The starting design is an 89-residue minibinder that lays two helices against its target, an HMA domain-containing protein from Pseudomonadota. All structures and binding outcomes described here are computational estimates, and none has been measured.

Target sequence: MVTLNVTGMTCDGCVRSVERIIKAQDPDAQVKVDLGSGRVEANTSAQPAALVEAIEAAGFGATPVA

Starting design: PMAAEIHEAAIDMFEATLKVLVKKGASKKDRRAVSELFAEGMAKAEKVDRDAEAAGIDGDEDPETARAVQKVVDKYGKKIAKLVARILK

Predicted starting complex, target first:
Amino acid sequence: MVTLNVTGMTCDGCVRSVERIIKAQDPDAQVKVDLGSGRVEANTSAQPAALVEAIEAAGFGATPVA
Amino acid sequence: PMAAEIHEAAIDMFEATLKVLVKKGASKKDRRAVSELFAEGMAKAEKVDRDAEAAGIDGDEDPETARAVQKVVDKYGKKIAKLVARILK
């Protein structure tokens, strides 16, 4: 399980974009997003660093949660 | 087109725009500025849908709701195009 703090998600469309990004890394990922907090939880084998890089490429901010 | 289709098209265009910016070497700051405009426009478009639903209107069946959503998406699409042009010049 990977937990990220994602910044810049202020709408449902933004959440959907982040979900698409994670699914592109791992199509089997189960993704849960809390728009209010910016918390993203993904049950995935993808590396946290790869997810962070992909999310930042789309213009959002991402920080792994330890 | 229904409001839902307009939202999906806007998301598709945003993702395509970000792919171009990455390919052209745009900075993280510039990509963030584009994503912020996208988020602002989508939030306003989503508010149109929520206002219609609160009024008891099925936005998927209401052409005026779809038109209002389209206007917001078009307005922000123009803003994003101008910003991208400045980023890539």
């Amino acid at each position: 399980m990977v937990t990220l703090n994602v910044t810049g998600m202020t709408c449902d469309g933004c959440v959907r974009s982040v979900e698409r990004i994670i699914k592109a890394q791992d199509p089997d990922a189960q993704v849960k997003v809390d728009l209010g907090s910016g918390r993203v939880e993904a049950n995935t084998s993808a590396q946290p660093a790869a997810l962070v890089e992909a999310i930042e490429a789309a213009g959002f901010g991402a920080t792994p949660v330890a | 087109p229904m409001a839902a289709e307009i939202h999906e098209a806007a998301i598709d265009m945003f993702e395509a725009t970000l792919k171009v910016l990455v390919k052209k070497g745009a900075s993280k700051k510039d990509r963030r500025a584009v994503s912020e405009l996208f988020a602002e426009g989508m939030a306003k478009a989503e508010k149109v849908d929520r206002d219609a639903e609160a009024a008891g209107i099925d936005g998927d069946e209401d052409p005026e709701t779809a038109r209002a959503v389209q206007k917001v998406v078009d307005k922000y699409g123009k803003k994003i195009a101008k910003l991208v042009a400045r980023i890539l010049k």

On the binder's first helix, Glu8, Asp12 and Glu15 form salt bridges with target Arg20, and Glu8 also pairs with target Arg16. Ile11 rests against both arginines, while Phe14, Leu18 and Val22 meet target Phe60, Ala58 and Ala57. The second helix runs from target Glu56, past Gly59, to the region around Cys11 and Cys14. Each design below mutates the template, meaning the best binder so far, initially the starting design.

Asp12Glu lengthens a binder side chain that pairs with target Arg20. Predicted affinity decreases, and the template stays. The variant cannot be placed on the target with confidence, so its contacts are unknown, but the shorter acid may suit the distance to the arginine better.

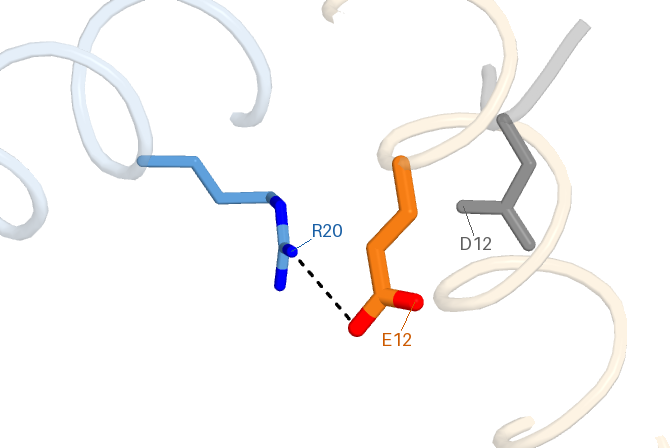
Binder mutation Asp12Glu beside target Arg20, with the old side chain in gray, the new one in orange and the target in blue. Here and below, any dashes link polar atoms that lie close in one sampled model; the discussion ignores those that don't recur across predictions.

Glu8Asp shortens the acid that bridges to target Arg16 and Arg20. Predicted affinity is higher, and this design becomes the template. Asp8 keeps only the Arg16 salt bridge, and binder Ile11 loses its packing against target Arg20, so the contacts do not explain the gain.

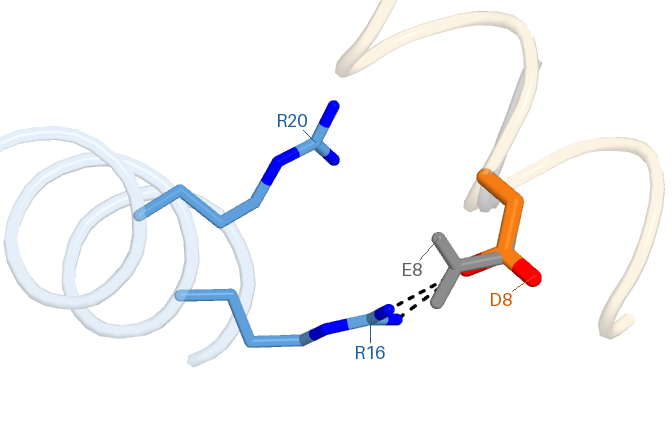
Glu8Asp with target Arg16 and Arg20.

Phe38Ser replaces a ring lying against target Gly13 and Cys14 with a small polar group. Predicted affinity is lower, and the mutation is dropped. No reliable pose emerges. Lost packing may matter in this template, as may serine's modest tendency to form a helix.

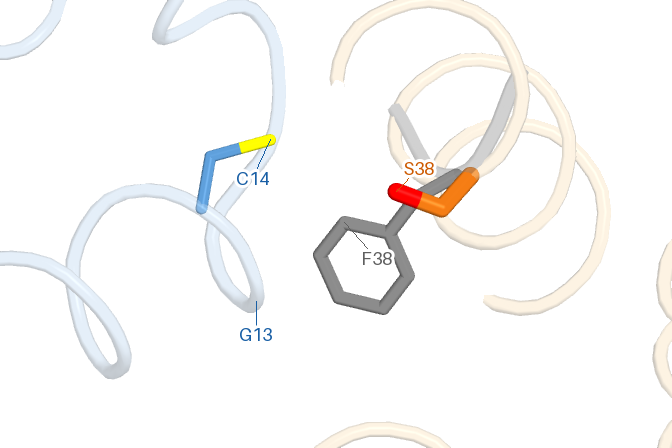
Phe38Ser, overlaid on the template's pose, with target Gly13 and Cys14.

Ala43Glu puts an acid where a methyl group just grazes target Cys11. Predicted affinity decreases, so alanine stays. The modelled placement is too uncertain to read, but a long, charged side chain may be hard to accommodate beside this target loop.

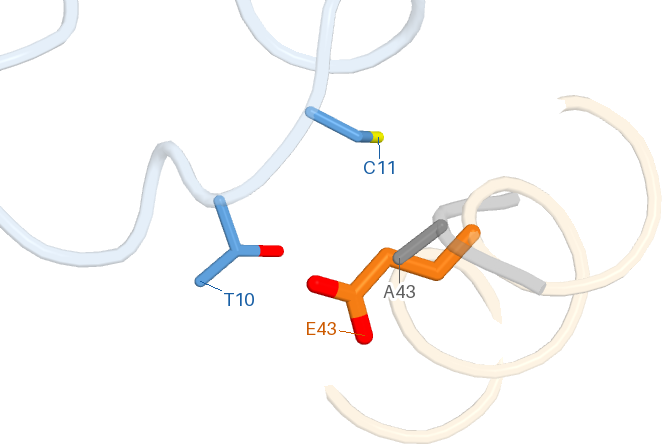
Ala43Glu near target Thr10 and Cys11.

Arg32Thr removes an arginine that hydrogen-bonds to target Thr7. The design has lower predicted affinity and is set aside. It yields no dependable pose, though threonine is plausibly too short to reach the target as arginine does.

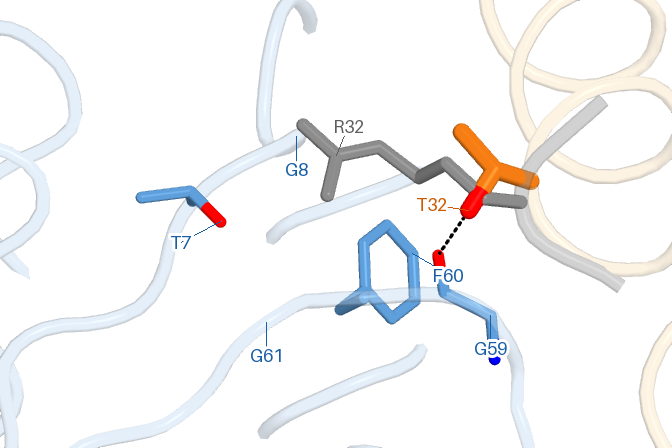
Arg32Thr with target Thr7, Gly8, Gly59, Phe60 and Gly61.

Ser35Leu changes a residue that sits against target Gly59 and hydrogen-bonds to its backbone. Predicted affinity increases greatly, and the mutation joins Glu8Asp in the template. Leu35 nestles against target Gly8, Gly59 and Phe60. Other contacts shift: binder Phe14 leaves target Phe60, binder Phe38 leaves target Cys14, and binder Ile11 trades target Gly13 for Arg20. Glycines have no side chains and can leave a hollow in a surface, and filling one beside an aromatic ring is probably worth more than the serine's hydrogen bond.

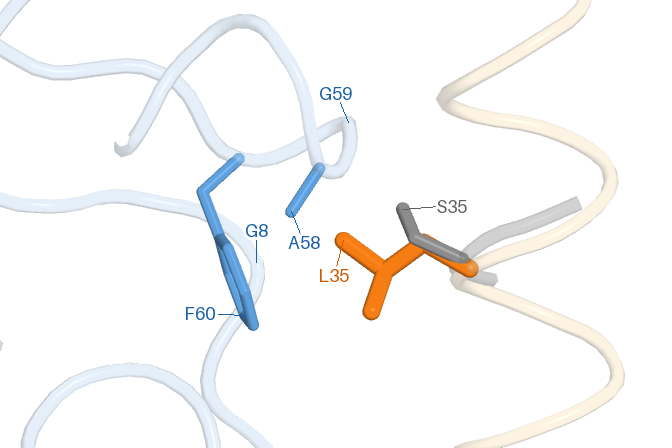
Ser35Leu among target Gly8, Ala58, Gly59 and Phe60.

Glu15Leu replaces an acid that, in the current template, hydrogen-bonds to target Ser17 and pairs with Arg20. Predicted affinity is much higher, and this design takes over as the template. Leu15 lies against target Arg20 and Ile21. Binder Asp8 gains a backbone hydrogen bond with target Arg20 but loses its Arg16 bridge, and binder Arg32 lets go of target Thr7. The likely benefit is burial of nonpolar surface, since isoleucine and the carbon stem of arginine both suit leucine.

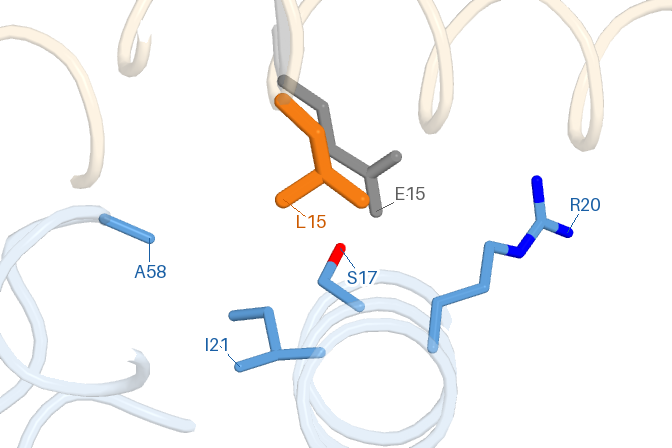
Glu15Leu with target Ser17, Arg20, Ile21 and Ala58.

Ala4Arg + Gly59Pro + Lys89Gln changes a binder residue in the first helix and two in loops, none in steady contact with the target. Predicted affinity increases, and all three are carried forward. Pro59 and Gln89 still make no steady contact, Arg4 sits near the like charge of target Arg16, and binder Asp8 regains its bridge to that arginine. The restored bridge may help, but no single mutation can be credited.

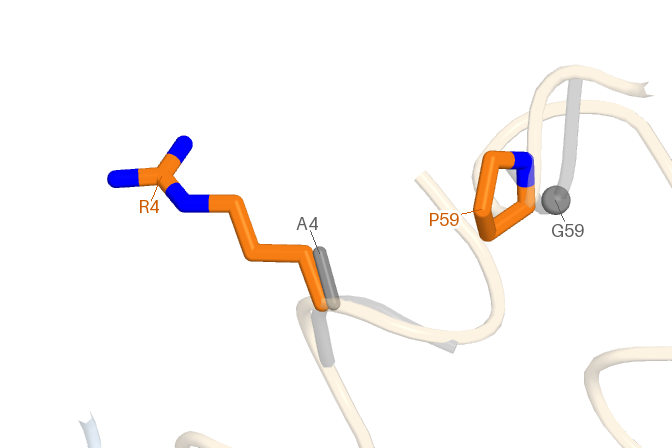
Binder mutations Ala4Arg and Gly59Pro, with no target residue close enough to draw.

Glu46Lys reverses the charge of a residue that lies against target Cys11 and Asp12 and hydrogen-bonds to the backbone of target Asp12 and Gly13, close to that aspartate's negative charge. Predicted affinity is lower, so glutamate is retained. Lys46 only brushes target Asp12, and binder Leu35 loses target Gly8, although binder Met42 settles against target Gly13. Backbone NH groups at the start of a helix welcome a carboxylate, and those bonds probably outweigh the repulsion between the acids.

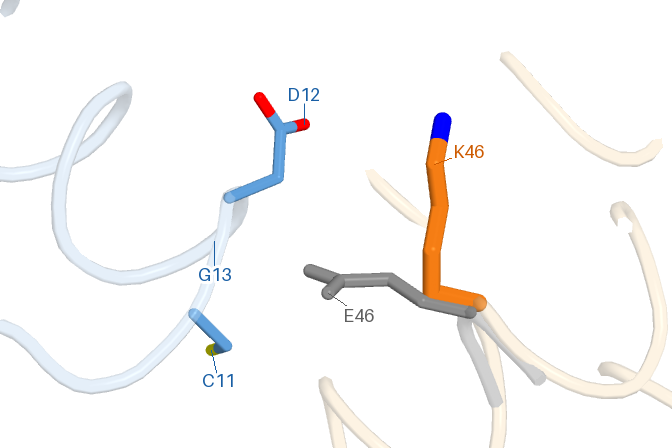
Glu46Lys at target Cys11, Asp12 and Gly13.

Lys28Arg keeps the positive charge at a position now in only faint contact with target Glu56. Predicted affinity is about the same, and the template stands. Arg28 finds no steady partner, suggesting that neither side chain contributes much here.

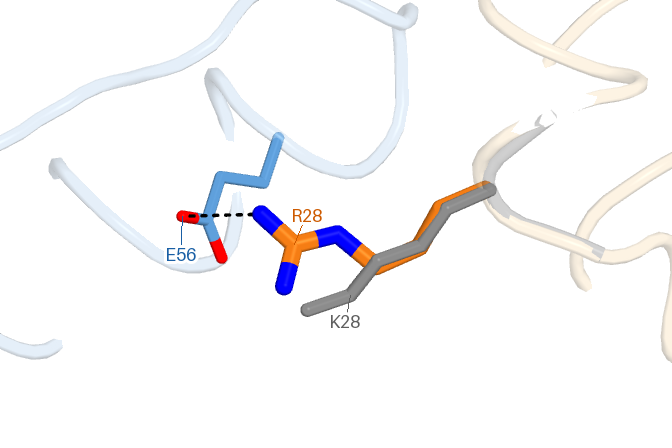
Lys28Arg near target Glu56.

Leu35Phe puts a ring in place of the leucine seated against target Gly8, Gly59 and Phe60. Predicted affinity decreases sharply, and leucine stays. Phe35 still meets target Gly8 and Phe60 but exchanges Gly59 for Cys14. Binder Phe14, Phe38 and Glu46 lose their packing against target Ala58, Gly13 and Cys11, respectively. The ring seems to overfill a hollow that serine underfills, disturbing both binder helices.

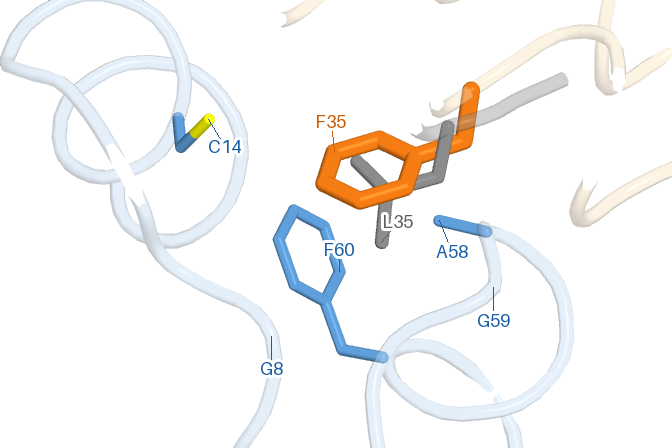
Leu35Phe among target Gly8, Cys14, Ala58, Gly59 and Phe60.

Ala39Asn enlarges a residue that lightly touches target Thr10, Cys11 and Cys14. The result is lower predicted affinity, and the mutation is not kept. Asn39 hydrogen-bonds to target Thr10 and the Gly8 backbone and presses against Cys14, so contacts alone do not explain the loss. The new bonds may fail to repay the cost of stripping water from the amide.

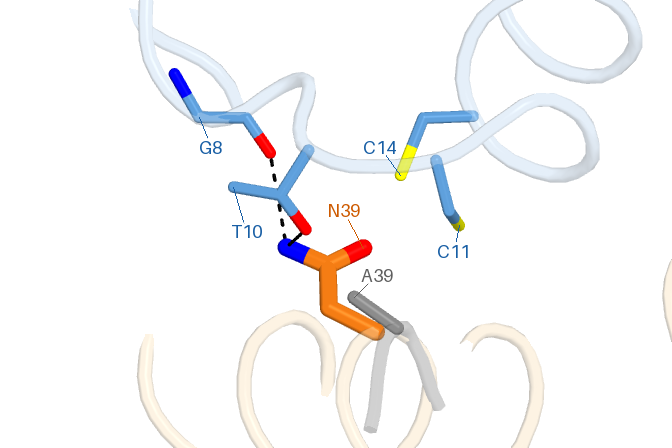
Ala39Asn with target Gly8, Thr10, Cys11 and Cys14.

Asp60Asn neutralizes a binder loop residue that has no lasting contact with the target. Predicted affinity is essentially unchanged, and the template keeps aspartate. Asn60 has no steady partner either, which probably explains the indifference.

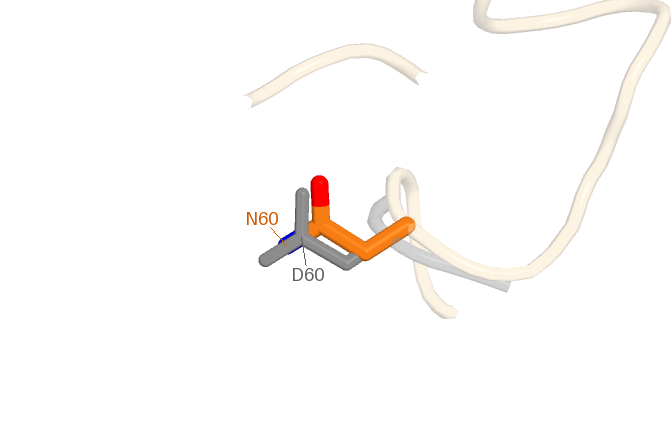
Binder mutation Asp60Asn, with no target residue near enough to show.

Met42Glu places an acid where methionine skims target Cys11 and Gly13. Predicted affinity holds roughly level, and methionine remains. Glu42 makes the same marginal contacts, while binder Glu46 loses its packing against target Cys11. The position may be exposed enough for a charge to stay hydrated.

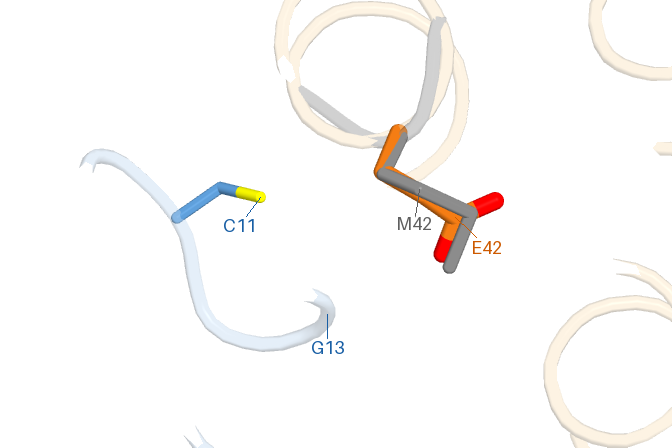
Met42Glu beside target Cys11 and Gly13.

Ile11Val trims a side chain resting on target Arg16, Ser17 and Arg20. There is little change in predicted affinity, so the template is left alone. Val11 keeps the same partners, and binder Phe14 and Leu15 now also meet target Ser17, perhaps making up for the missing carbon.

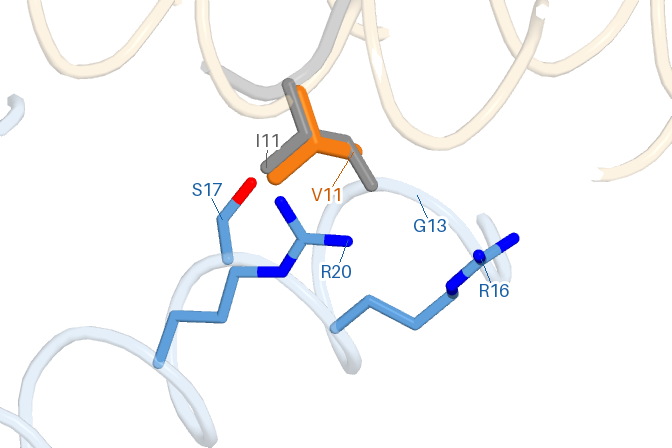
Ile11Val with target Gly13, Arg16, Ser17 and Arg20.

Ile11Thr + Lys28Tyr + Phe38His alters that same isoleucine, the lysine grazing target Glu56 and the ring over target Gly13. Predicted affinity decreases, and none of the three is kept. Thr11 lies against both target arginines and hydrogen-bonds to Arg16. Tyr28 covers target Gly59 and Phe60 and bonds to their backbone, while His38 scarcely reaches target Ser17. Among other shifts, binder Leu35 loses target Gly8. Poorer nonpolar packing could outweigh the new bonds, but the mutations' effects cannot be separated.

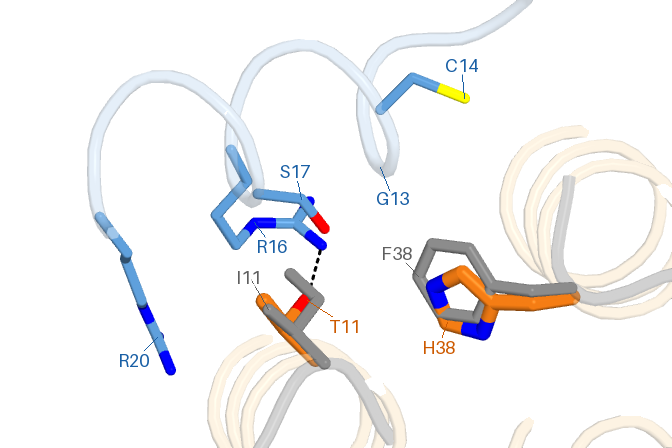
Ile11Thr and Phe38His with target Gly13, Cys14, Arg16, Ser17 and Arg20.

Phe38Asn swaps the ring over target Gly13 for a small amide. Predicted affinity is about level with that of the template, which is retained. Asn38 makes no steady contact, but binder Met42 closes onto target Cys11 and Gly13, and binder Lys28 pairs with target Glu56, possibly compensating. The ring thus appears dispensable here. Serine was tried in an earlier template, where Phe38 also touched target Cys14, so the differing outcomes may reflect either the background or the substitute.

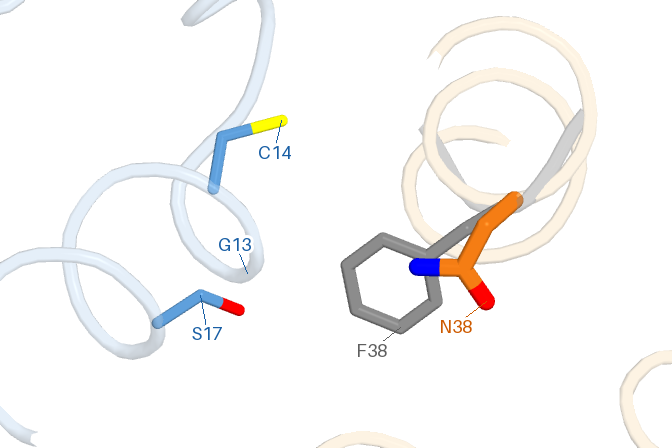
Phe38Asn with target Gly13, Cys14 and Ser17.

The best design of the series carries Ala4Arg + Glu8Asp + Glu15Leu + Ser35Leu + Gly59Pro + Lys89Gln. Its predicted affinity is far higher than that of the starting design, and its interface is modelled with confidence.

Final design: PMAREIHDAAIDMFLATLKVLVKKGASKKDRRAVLELFAEGMAKAEKVDRDAEAAGIDPDEDPETARAVQKVVDKYGKKIAKLVARILQ

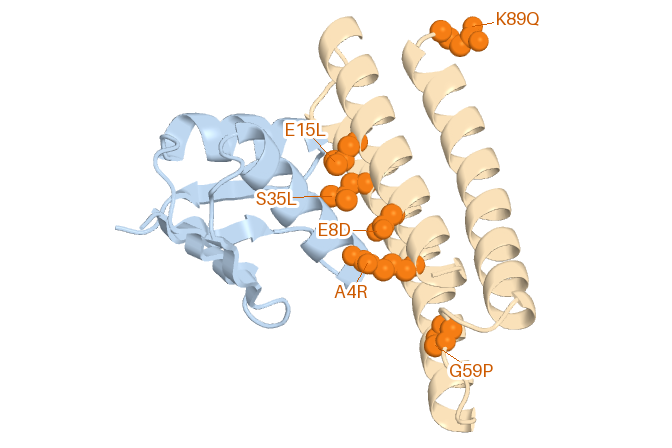
The whole final complex, with the target in pale blue, the binder in pale orange and side chains that differ from the start as orange spheres.

For this target, the predictions most strongly favor leucine at two binder positions: 35, against target Gly8, Gly59 and Phe60, and 15, against target Arg20 and Ile21. They prefer short acids at binder positions 8 and 12, facing the target's arginines, and accept either isoleucine or valine at 11. They also favor keeping binder Glu46 for the backbone of target Asp12 and Gly13, and binder Arg32, which ends up bonded to the backbone of target Gly59. Binder Phe14, Leu18, Val22 and Arg31 cover target Ala57 and Ala58, though no alternatives are tested there.

Binder positions 28, 42 and 60 tolerate the single mutations tried, while 38 gives mixed results. The predictions argue against serine or phenylalanine at 35, lysine at 46, and larger polar residues in place of binder Ala39 and Ala43. Overall, they favor nonpolar side chains sized to the target's surface, flanked by charged groups of the right reach.